# Side-chain replacements in a minibinder against a PepSY-like protein

A phenylalanine on a strand, set among lysines and arginines, marked the site on the target, a beta-lactamase-inhibitor-like, PepSY-like protein from Bacteroidota. A 64-residue minibinder faced it mainly through helices 2 and 3.

Target sequence: MKTILALAFTFLVLPCFGQQKYEREYRIKSGAVPQKAARFINEVFNQTTIHWYGEESLTGTTIEAKLKSGGKRYSIEFDLSGKIQDVEIQRRFNQIPAQTRKTLSEGLNQKFDRFSVVKTQLQWTASQDDLKTAILTDKLPSSVQIRYELILKARKNRSANYYEVLCEQNGAIVSIHQLVQRNTNNLIY

Starting binder sequence: SSDLKELREAIENASGNESDVEERAKIYDFHQYLYSEKYESMSEEEIKELFELVDEMFDKFFGR

Computed backbone of the complex, before any changes:
């Protein structure tokens, strides 16, 4: 009885990543990239290698450009028409402002018994022109919405899973979605 | 890689005491550093190991 229950519980706790938000990411050639998206990247970034991906999910397909520039790792997401959706910049958790970390951690402690931050991204959403300004200068337009997107491993009710957490700039949690990894050894970032 | 070996050794040598918040934070920060700074220079096998170490770190500090 106990051994059977442990095995059943083990099946329910499969380490999966990208279940509801990310089902499949695949490389695409530059010729398959919407011209509007390619123009944005070429206008903003200079002399950098750009890796283009399609992302298929339950809600549709997006196009993503991944690149390094100015010491930063960017992930820039577009819809299929080439309209920019957001700019994401890789961060370490300790690089987020301390008050934001404190507020966020207090909220996470209310949701989970234990958690650890695996990945952190600064997220900018705004008009295309404001996002260009944000990338090209040290001055962030006031219209740019700042959020943080995190990947956690966390335990709730004896079950440890991966989660995607979005929070406001002040650390207030906007959403928490459980992720289901397809294969821990085959995730693309 | 030598970076992944260093991370694995840090995990193995850690006390595993849940109350040692600073030790845990340093190890997770190092993992995030590798992920943010070294990821694109890693082989598929090194990337697989990096993600497997997330599970090992969690188990070490919090148990299953």
């Amino acid at each position: 009885m106990k051994t059977i229950l442990a095995l059943a519980f083990t099946f329910l706790v499969l380490p999966c990543f990208g279940q509801q938000k990310y089902e499949r990411e695949y490389r695409i050639k530059s010729g398959a990239v919407p011209q509007k998206a390619a123009r944005f990247i070429n206008e903003v970034f200079n002399q950098t290698t750009i890796h283009w991906y399609g992302e298929e999910s339950l809600t549709g397909t997006t196009i993503e450009a991944k690149l390094k520039s100015g010491g930063k790792r960017y992930s820039i997401e577009f819809d299929l028409s080439g309209k920019i959706q957001d700019v994401e910049i890789q961060r370490r958790f300790n690089q987020i402002p301390a008050q934001t970390r404190k507020t966020l951690s207090e909220g996470l402690n209310q949701k989970f018994d234990r958690f650890s931050v695996v990945k952190t991204q600064l997220q900018w959403t705004a008009s295309q022109d404001d996002l260009k300004t944000a990338i090209l200068t040290d001055k962030l337009p006031s219209s740019v919405q700042i959020r943080y997107e995190l990947i956690l491993k966390a335990r709730k009710n004896r079950s440890a899973n991966y989660y995607e957490v979005l929070c406001e700039q002040n650390g207030a949690i906007v959403s928490i979605h459980q992720l289901v990894q397809r294969n821990t050894n085959n995730l693309i970032y | 890689s030598s970076d992944l070996k260093e991370l694995r050794e840090a995990i193995e040598n850690a006390s595993g005491n849940e109350s040692d918040v600073e030790e845990r934070a340093k190890i997770y920060d190092f993992h995030q550093y590798l992920y943010s700074e070294k990821y694109e220079s890693m082989s598929e096998e090194e990337i697989k190991e990096l993600f497997e170490l997330v599970d090992e770190m969690f188990d070490k500090f919090f148990g299953r």

All structures and binding outcomes were predicted, and none was checked by experiment. Each candidate made one replacement in the running best and was compared with it.

## Y35V

Binder Tyr35, in helix 2, lay against target Gln90, Lys119 and Tyr189. With valine, computed binding went up, and this candidate became the running best. Val35 kept only Lys119, while binder His31, Tyr33 and Glu37 gained contacts and Glu18 and Tyr28 lost theirs. The smaller side chain may have let the helix settle differently.

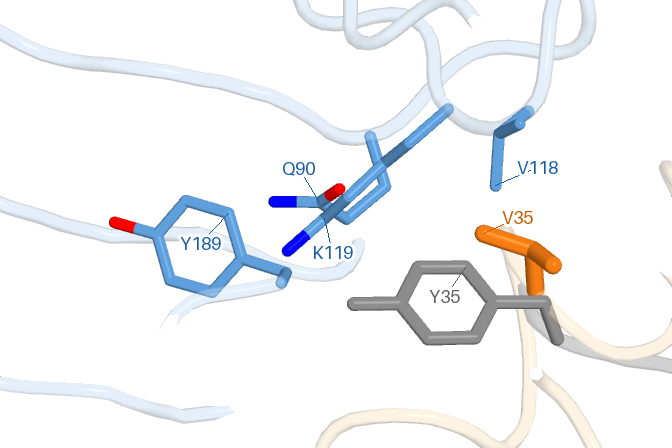
Y35V near target Gln90, Lys119 and Tyr189, with the old side chain gray, the new one orange and target residues blue. Here and below, any dashes link polar atoms that lie close in one sampled model; some don't hold up in repeat predictions, and the text doesn't count them.

## S36N

Binder Ser36, in helix 2, only grazed target Arg73, Gln90, Arg91 and Arg92. Asparagine was predicted to be severely damaging and was discarded. The complex could not be modelled reliably, perhaps because this position had room only for a small residue.

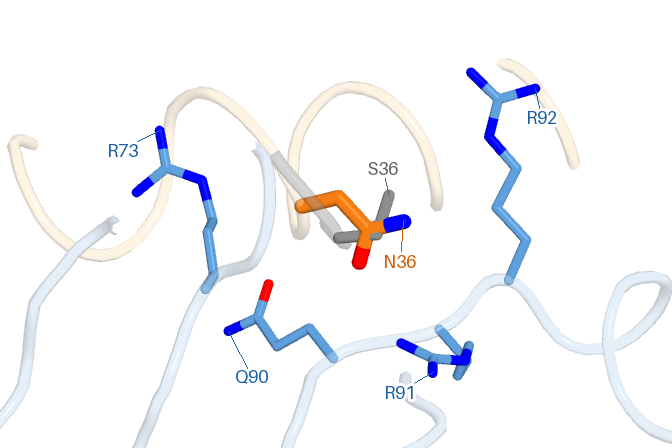
S36N with target Arg73, Gln90, Arg91 and Arg92.

## H31I

In helix 2, binder His31 rested on target Val118. Isoleucine was predicted to boost binding and was carried forward. Ile31 itself hardly reached Val118, but binder Glu18 and Tyr28 re-engaged target Arg114 and Ser116, respectively, as some other contacts lapsed. The benefit was probably indirect.

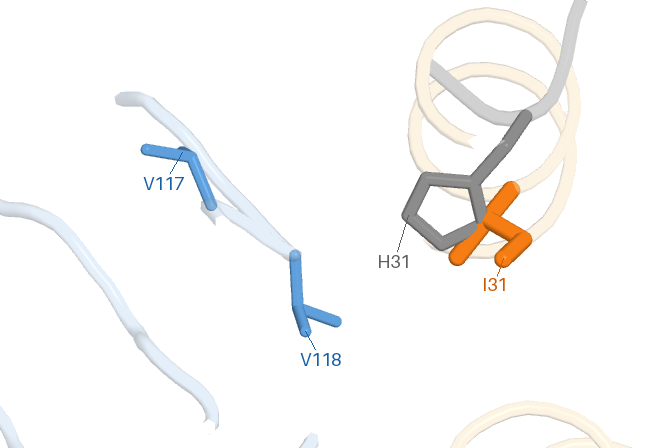
H31I beside target Val117 and Val118.

## V54Y

Binder Val54, in helix 3, leaned on target Tyr162. Computed binding went down steeply with tyrosine, so valine stayed. No dependable binding arrangement emerged, suggesting that the ring was too large for the space.

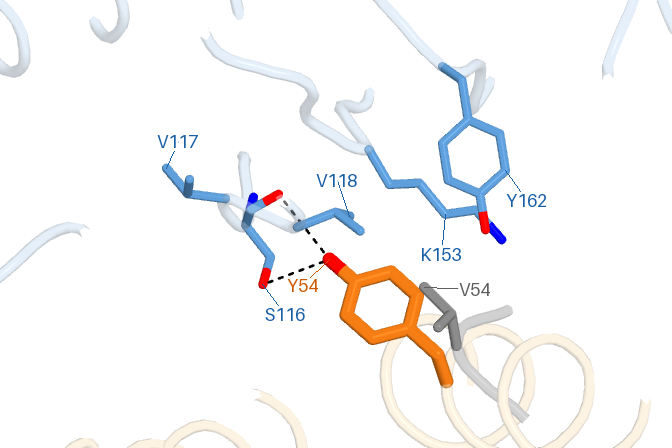
V54Y near target Val118, Lys153 and Tyr162.

## D29Y

From helix 2, binder Asp29 formed a salt bridge with target Arg92. Tyrosine was predicted to diminish binding greatly and was not kept. The binder's placement became uncertain, plausibly because a bulky neutral ring could not replace the charge pair.

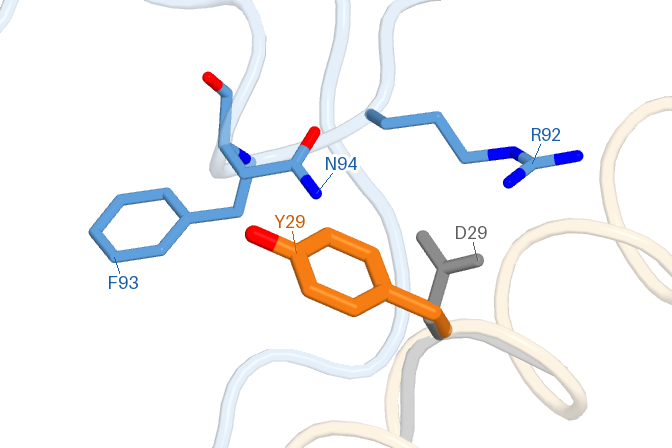
D29Y laid onto the earlier design's pose, with target Arg92, Phe93 and Asn94.

## Q32E

Binder Gln32, in helix 2, hydrogen-bonded to the backbone of target Phe93 and touched Val117 and Val118. Glutamate was predicted to be tolerated, leaving the running best unchanged. Glu32 kept the Phe93 bond, bonded to target Thr120 and lay against Arg92 and Val118. Its similar shape probably let it do similar work.

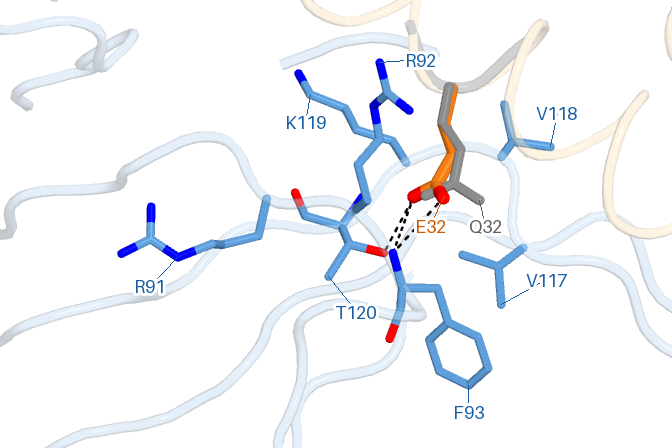
Q32E among target Arg92, Phe93, Val118 and Thr120.

## I47E

Binder Ile47, in helix 3, made nonpolar contact with target Ile188. Glutamate sent computed binding down and was dropped. Glu47 hydrogen-bonded to target Asn185 instead, and binder Gly63 lost its backbone bond to target Arg155. The polar contact apparently did not repay the lost packing.

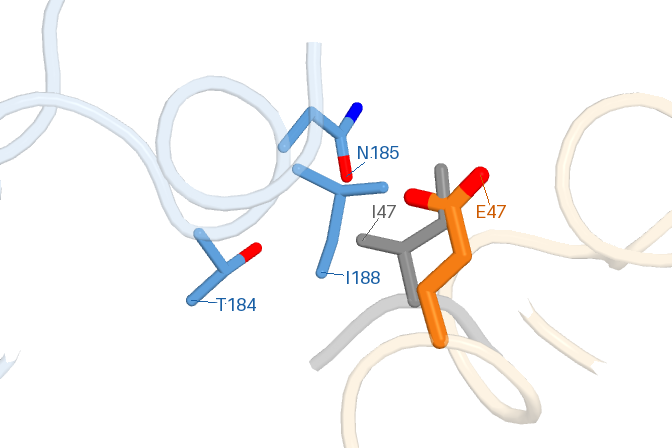
I47E with target Thr184, Asn185 and Ile188.

## V35Y

Binder Val35 now sat against target Lys119 and Ile188. Restoring tyrosine to this helix 2 position was predicted to be highly damaging, and valine remained. The ring met target Val118 and Lys119 but not Ile188, again suggesting that a compact side chain fitted better.

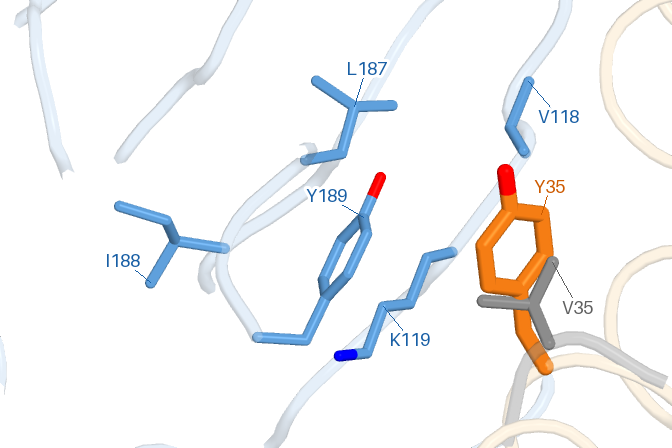
V35Y near target Val118, Lys119 and Ile188.

## Y39R

In helix 2, binder Tyr39 lay across target Ile188 and Tyr189. Arginine was predicted to diminish binding sharply and was rejected. The model gave no trustworthy complex; added positive charge may have been repelled by this basic site.

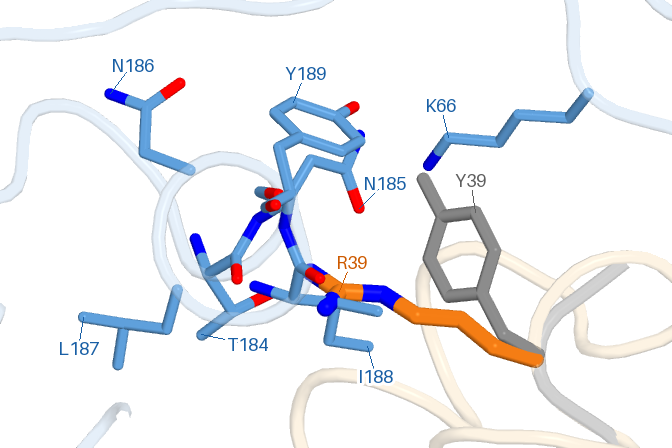
Y39R laid onto the earlier design's pose, with target Lys66, Ile188 and Tyr189.

## K48E

Binder Lys48, in helix 3, had no lasting contact with the target. With glutamate, computed binding went far down, so lysine was retained. The binder could not be placed reliably, and the contacts did not explain why.

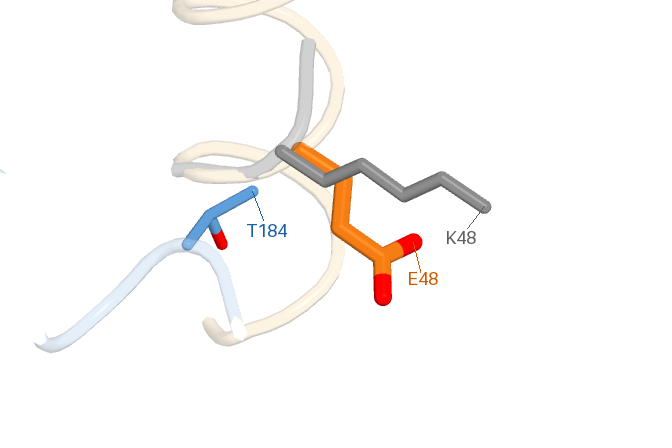
K48E laid onto the earlier design's pose, with target Thr184.

## Y28E

Binder Tyr28, in helix 2, touched and hydrogen-bonded to target Ser116. Glutamate was predicted to be advantageous and entered the running best. Glu28 made the same contacts, so these did not account for the gain. Its negative charge may have suited the basic surroundings.

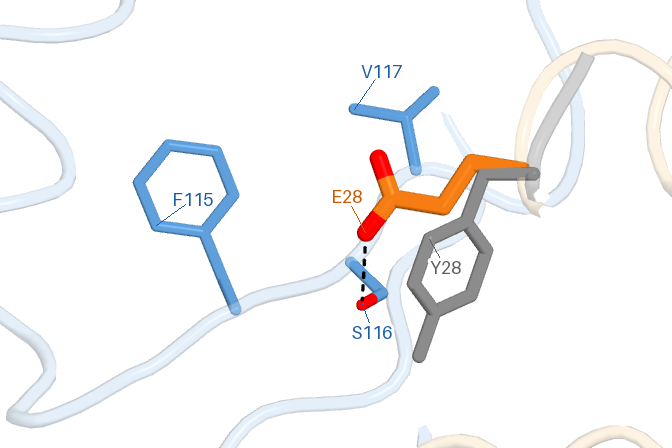
Y28E beside target Phe115, Ser116 and Val117.

## F62Y

Late in helix 3, binder Phe62 rested against target Arg114, and its backbone hydrogen-bonded to target Arg155. Tyrosine left computed binding about level and was not adopted. Both interactions persisted, so the hydroxyl seemed to add little.

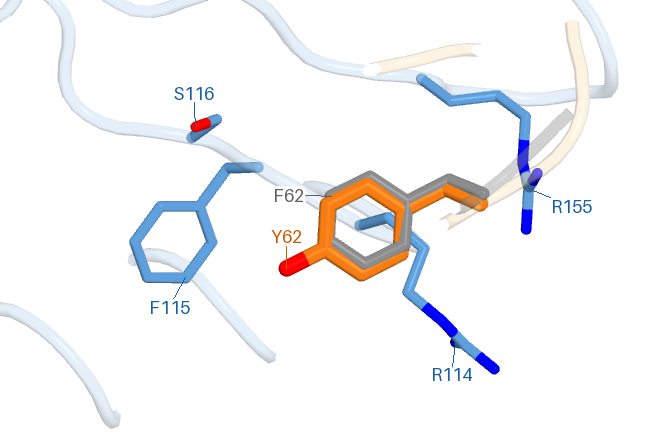
F62Y with target Arg114 and Arg155.

## F51Y

Binder Phe51, in helix 3, contacted target Tyr162 and Ile188. Tyrosine was predicted to be tolerated, and the running best stood. Tyr51 kept Tyr162 and exchanged Ile188 for Leu187, while helix 2 gained contacts without evident benefit. Either ring appeared adequate.

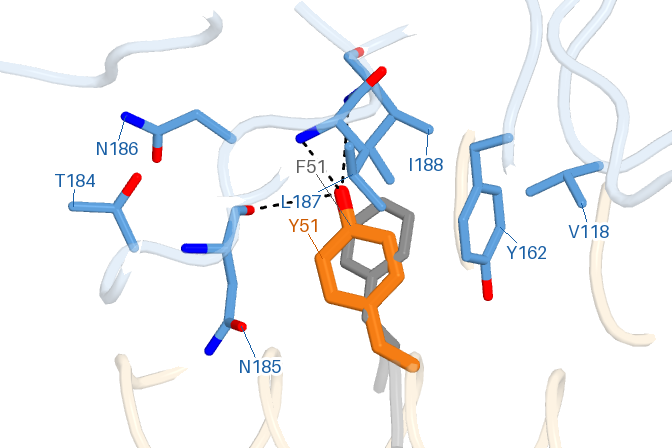
F51Y near target Tyr162, Leu187 and Ile188.

## Y39N

By this stage binder Tyr39, in helix 2, leaned only on target Ile188. Computed binding hardly moved with asparagine, which was not carried forward. Asn39 still reached Ile188, suggesting that arginine had suffered from its charge or length rather than from losing the ring.

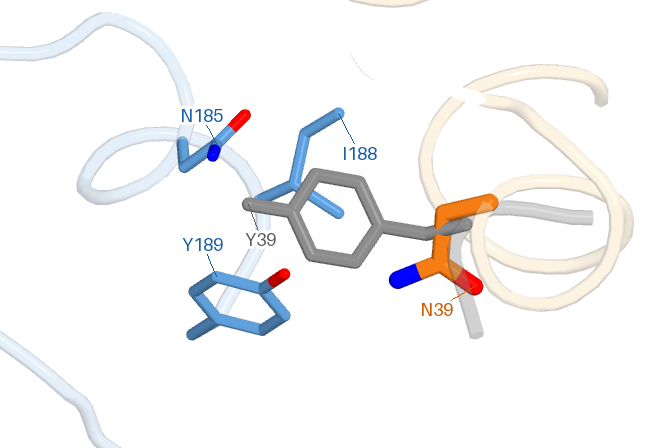
Y39N with target Asn185, Ile188 and Tyr189.

## D55Y

From helix 3, binder Asp55 made a salt bridge with target Lys153 and a hydrogen bond to Tyr162. Tyrosine was predicted to be very damaging, so aspartate stayed. Tyr55 merely brushed Lys153, and new contacts from binder Glu37 and Val54 apparently could not offset the lost polar interactions.

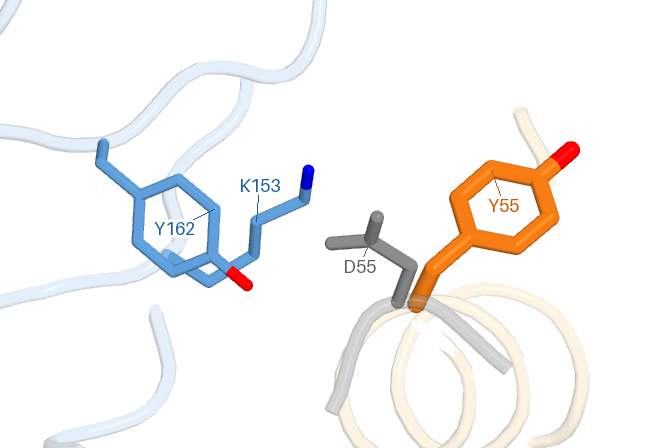
D55Y beside target Lys153 and Tyr162.

## E37D

Binder Glu37, in helix 2, engaged target Arg73 through packing, a salt bridge and a backbone hydrogen bond. The shorter aspartate was predicted to be tolerated but did not displace the running best. All these interactions survived, implying that chain length mattered little.

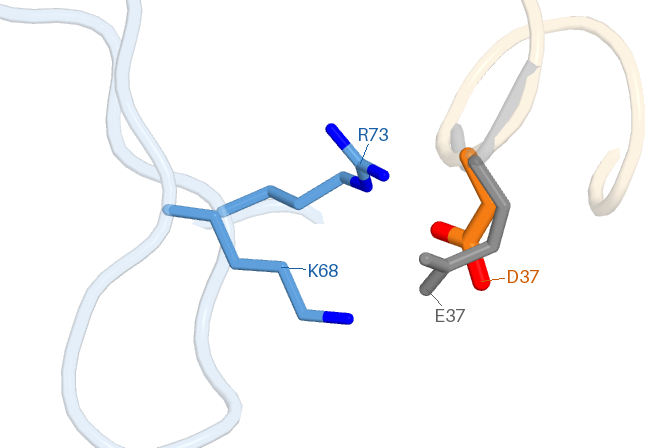
E37D with target Lys68 and Arg73.

## F58L

Binder Phe58, in helix 3, nestled against target Arg114, Phe115, Ser116, Lys153, Ala154, Arg155 and Ala160. Computed binding went down heavily with leucine, which was set aside. Leu58 reached only Arg114 and Phe115, and binder Val54 and Asp55 lost hold of target Tyr162. Leucine was probably too small to span the strands.

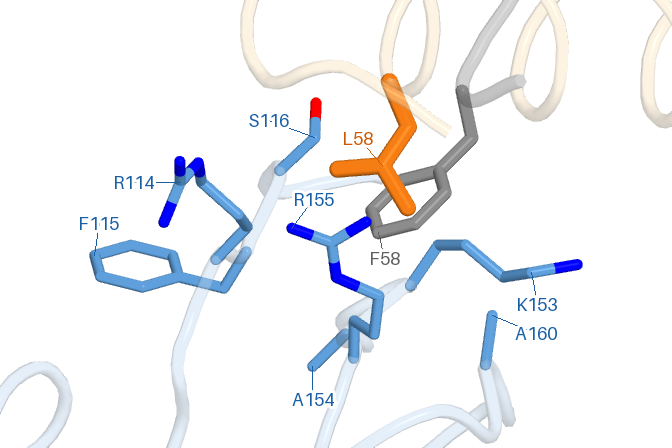
F58L among target Arg114, Phe115, Lys153, Arg155 and Ala160.

## The design with Y28E, H31I and Y35V

The best design overall combined Y28E, H31I and Y35V, and its computed binding was far above that of the start.

Final binder sequence: SSDLKELREAIENASGNESDVEERAKIEDFIQYLVSEKYESMSEEEIKELFELVDEMFDKFFGR

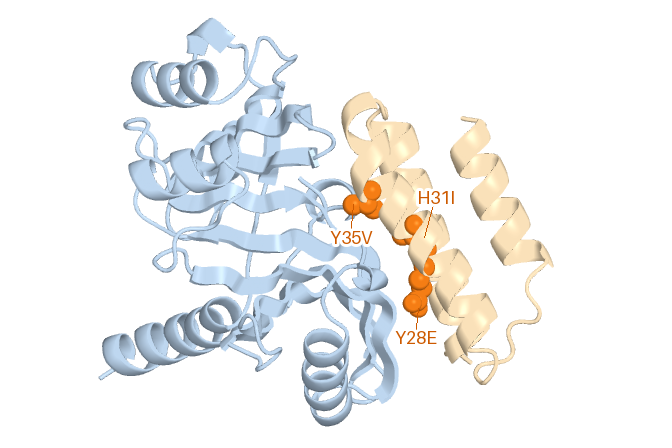
The whole final complex, with the target pale blue, the binder pale orange and side chains that differ from the start as orange spheres.

## What the predictions favored

The predictions favored a binder that met this basic site with acidic residues and closely fitted nonpolar ones. In helix 3, that meant an aromatic ring at position 58 spanning the strands around target Phe115, and Asp55 paired with target Lys153 and Tyr162. In helix 2, it meant Asp29 facing target Arg92 and glutamate at position 28 beside target Ser116.

Compact residues were preferred at binder positions 35, 36 and 54, and isoleucine did better than histidine at 31 and glutamate at 47. Conservative replacements at 32, 37, 51 and 62 made little predicted difference, as did asparagine at 39.

The predictions disfavored tyrosine at binder positions 29, 35, 54 and 55, asparagine at 36, arginine at 39 and leucine at 58. Negative charge was not favored everywhere: glutamate diminished computed binding at 47, and greatly so at 48, where the original lysine had no steady partner on the target.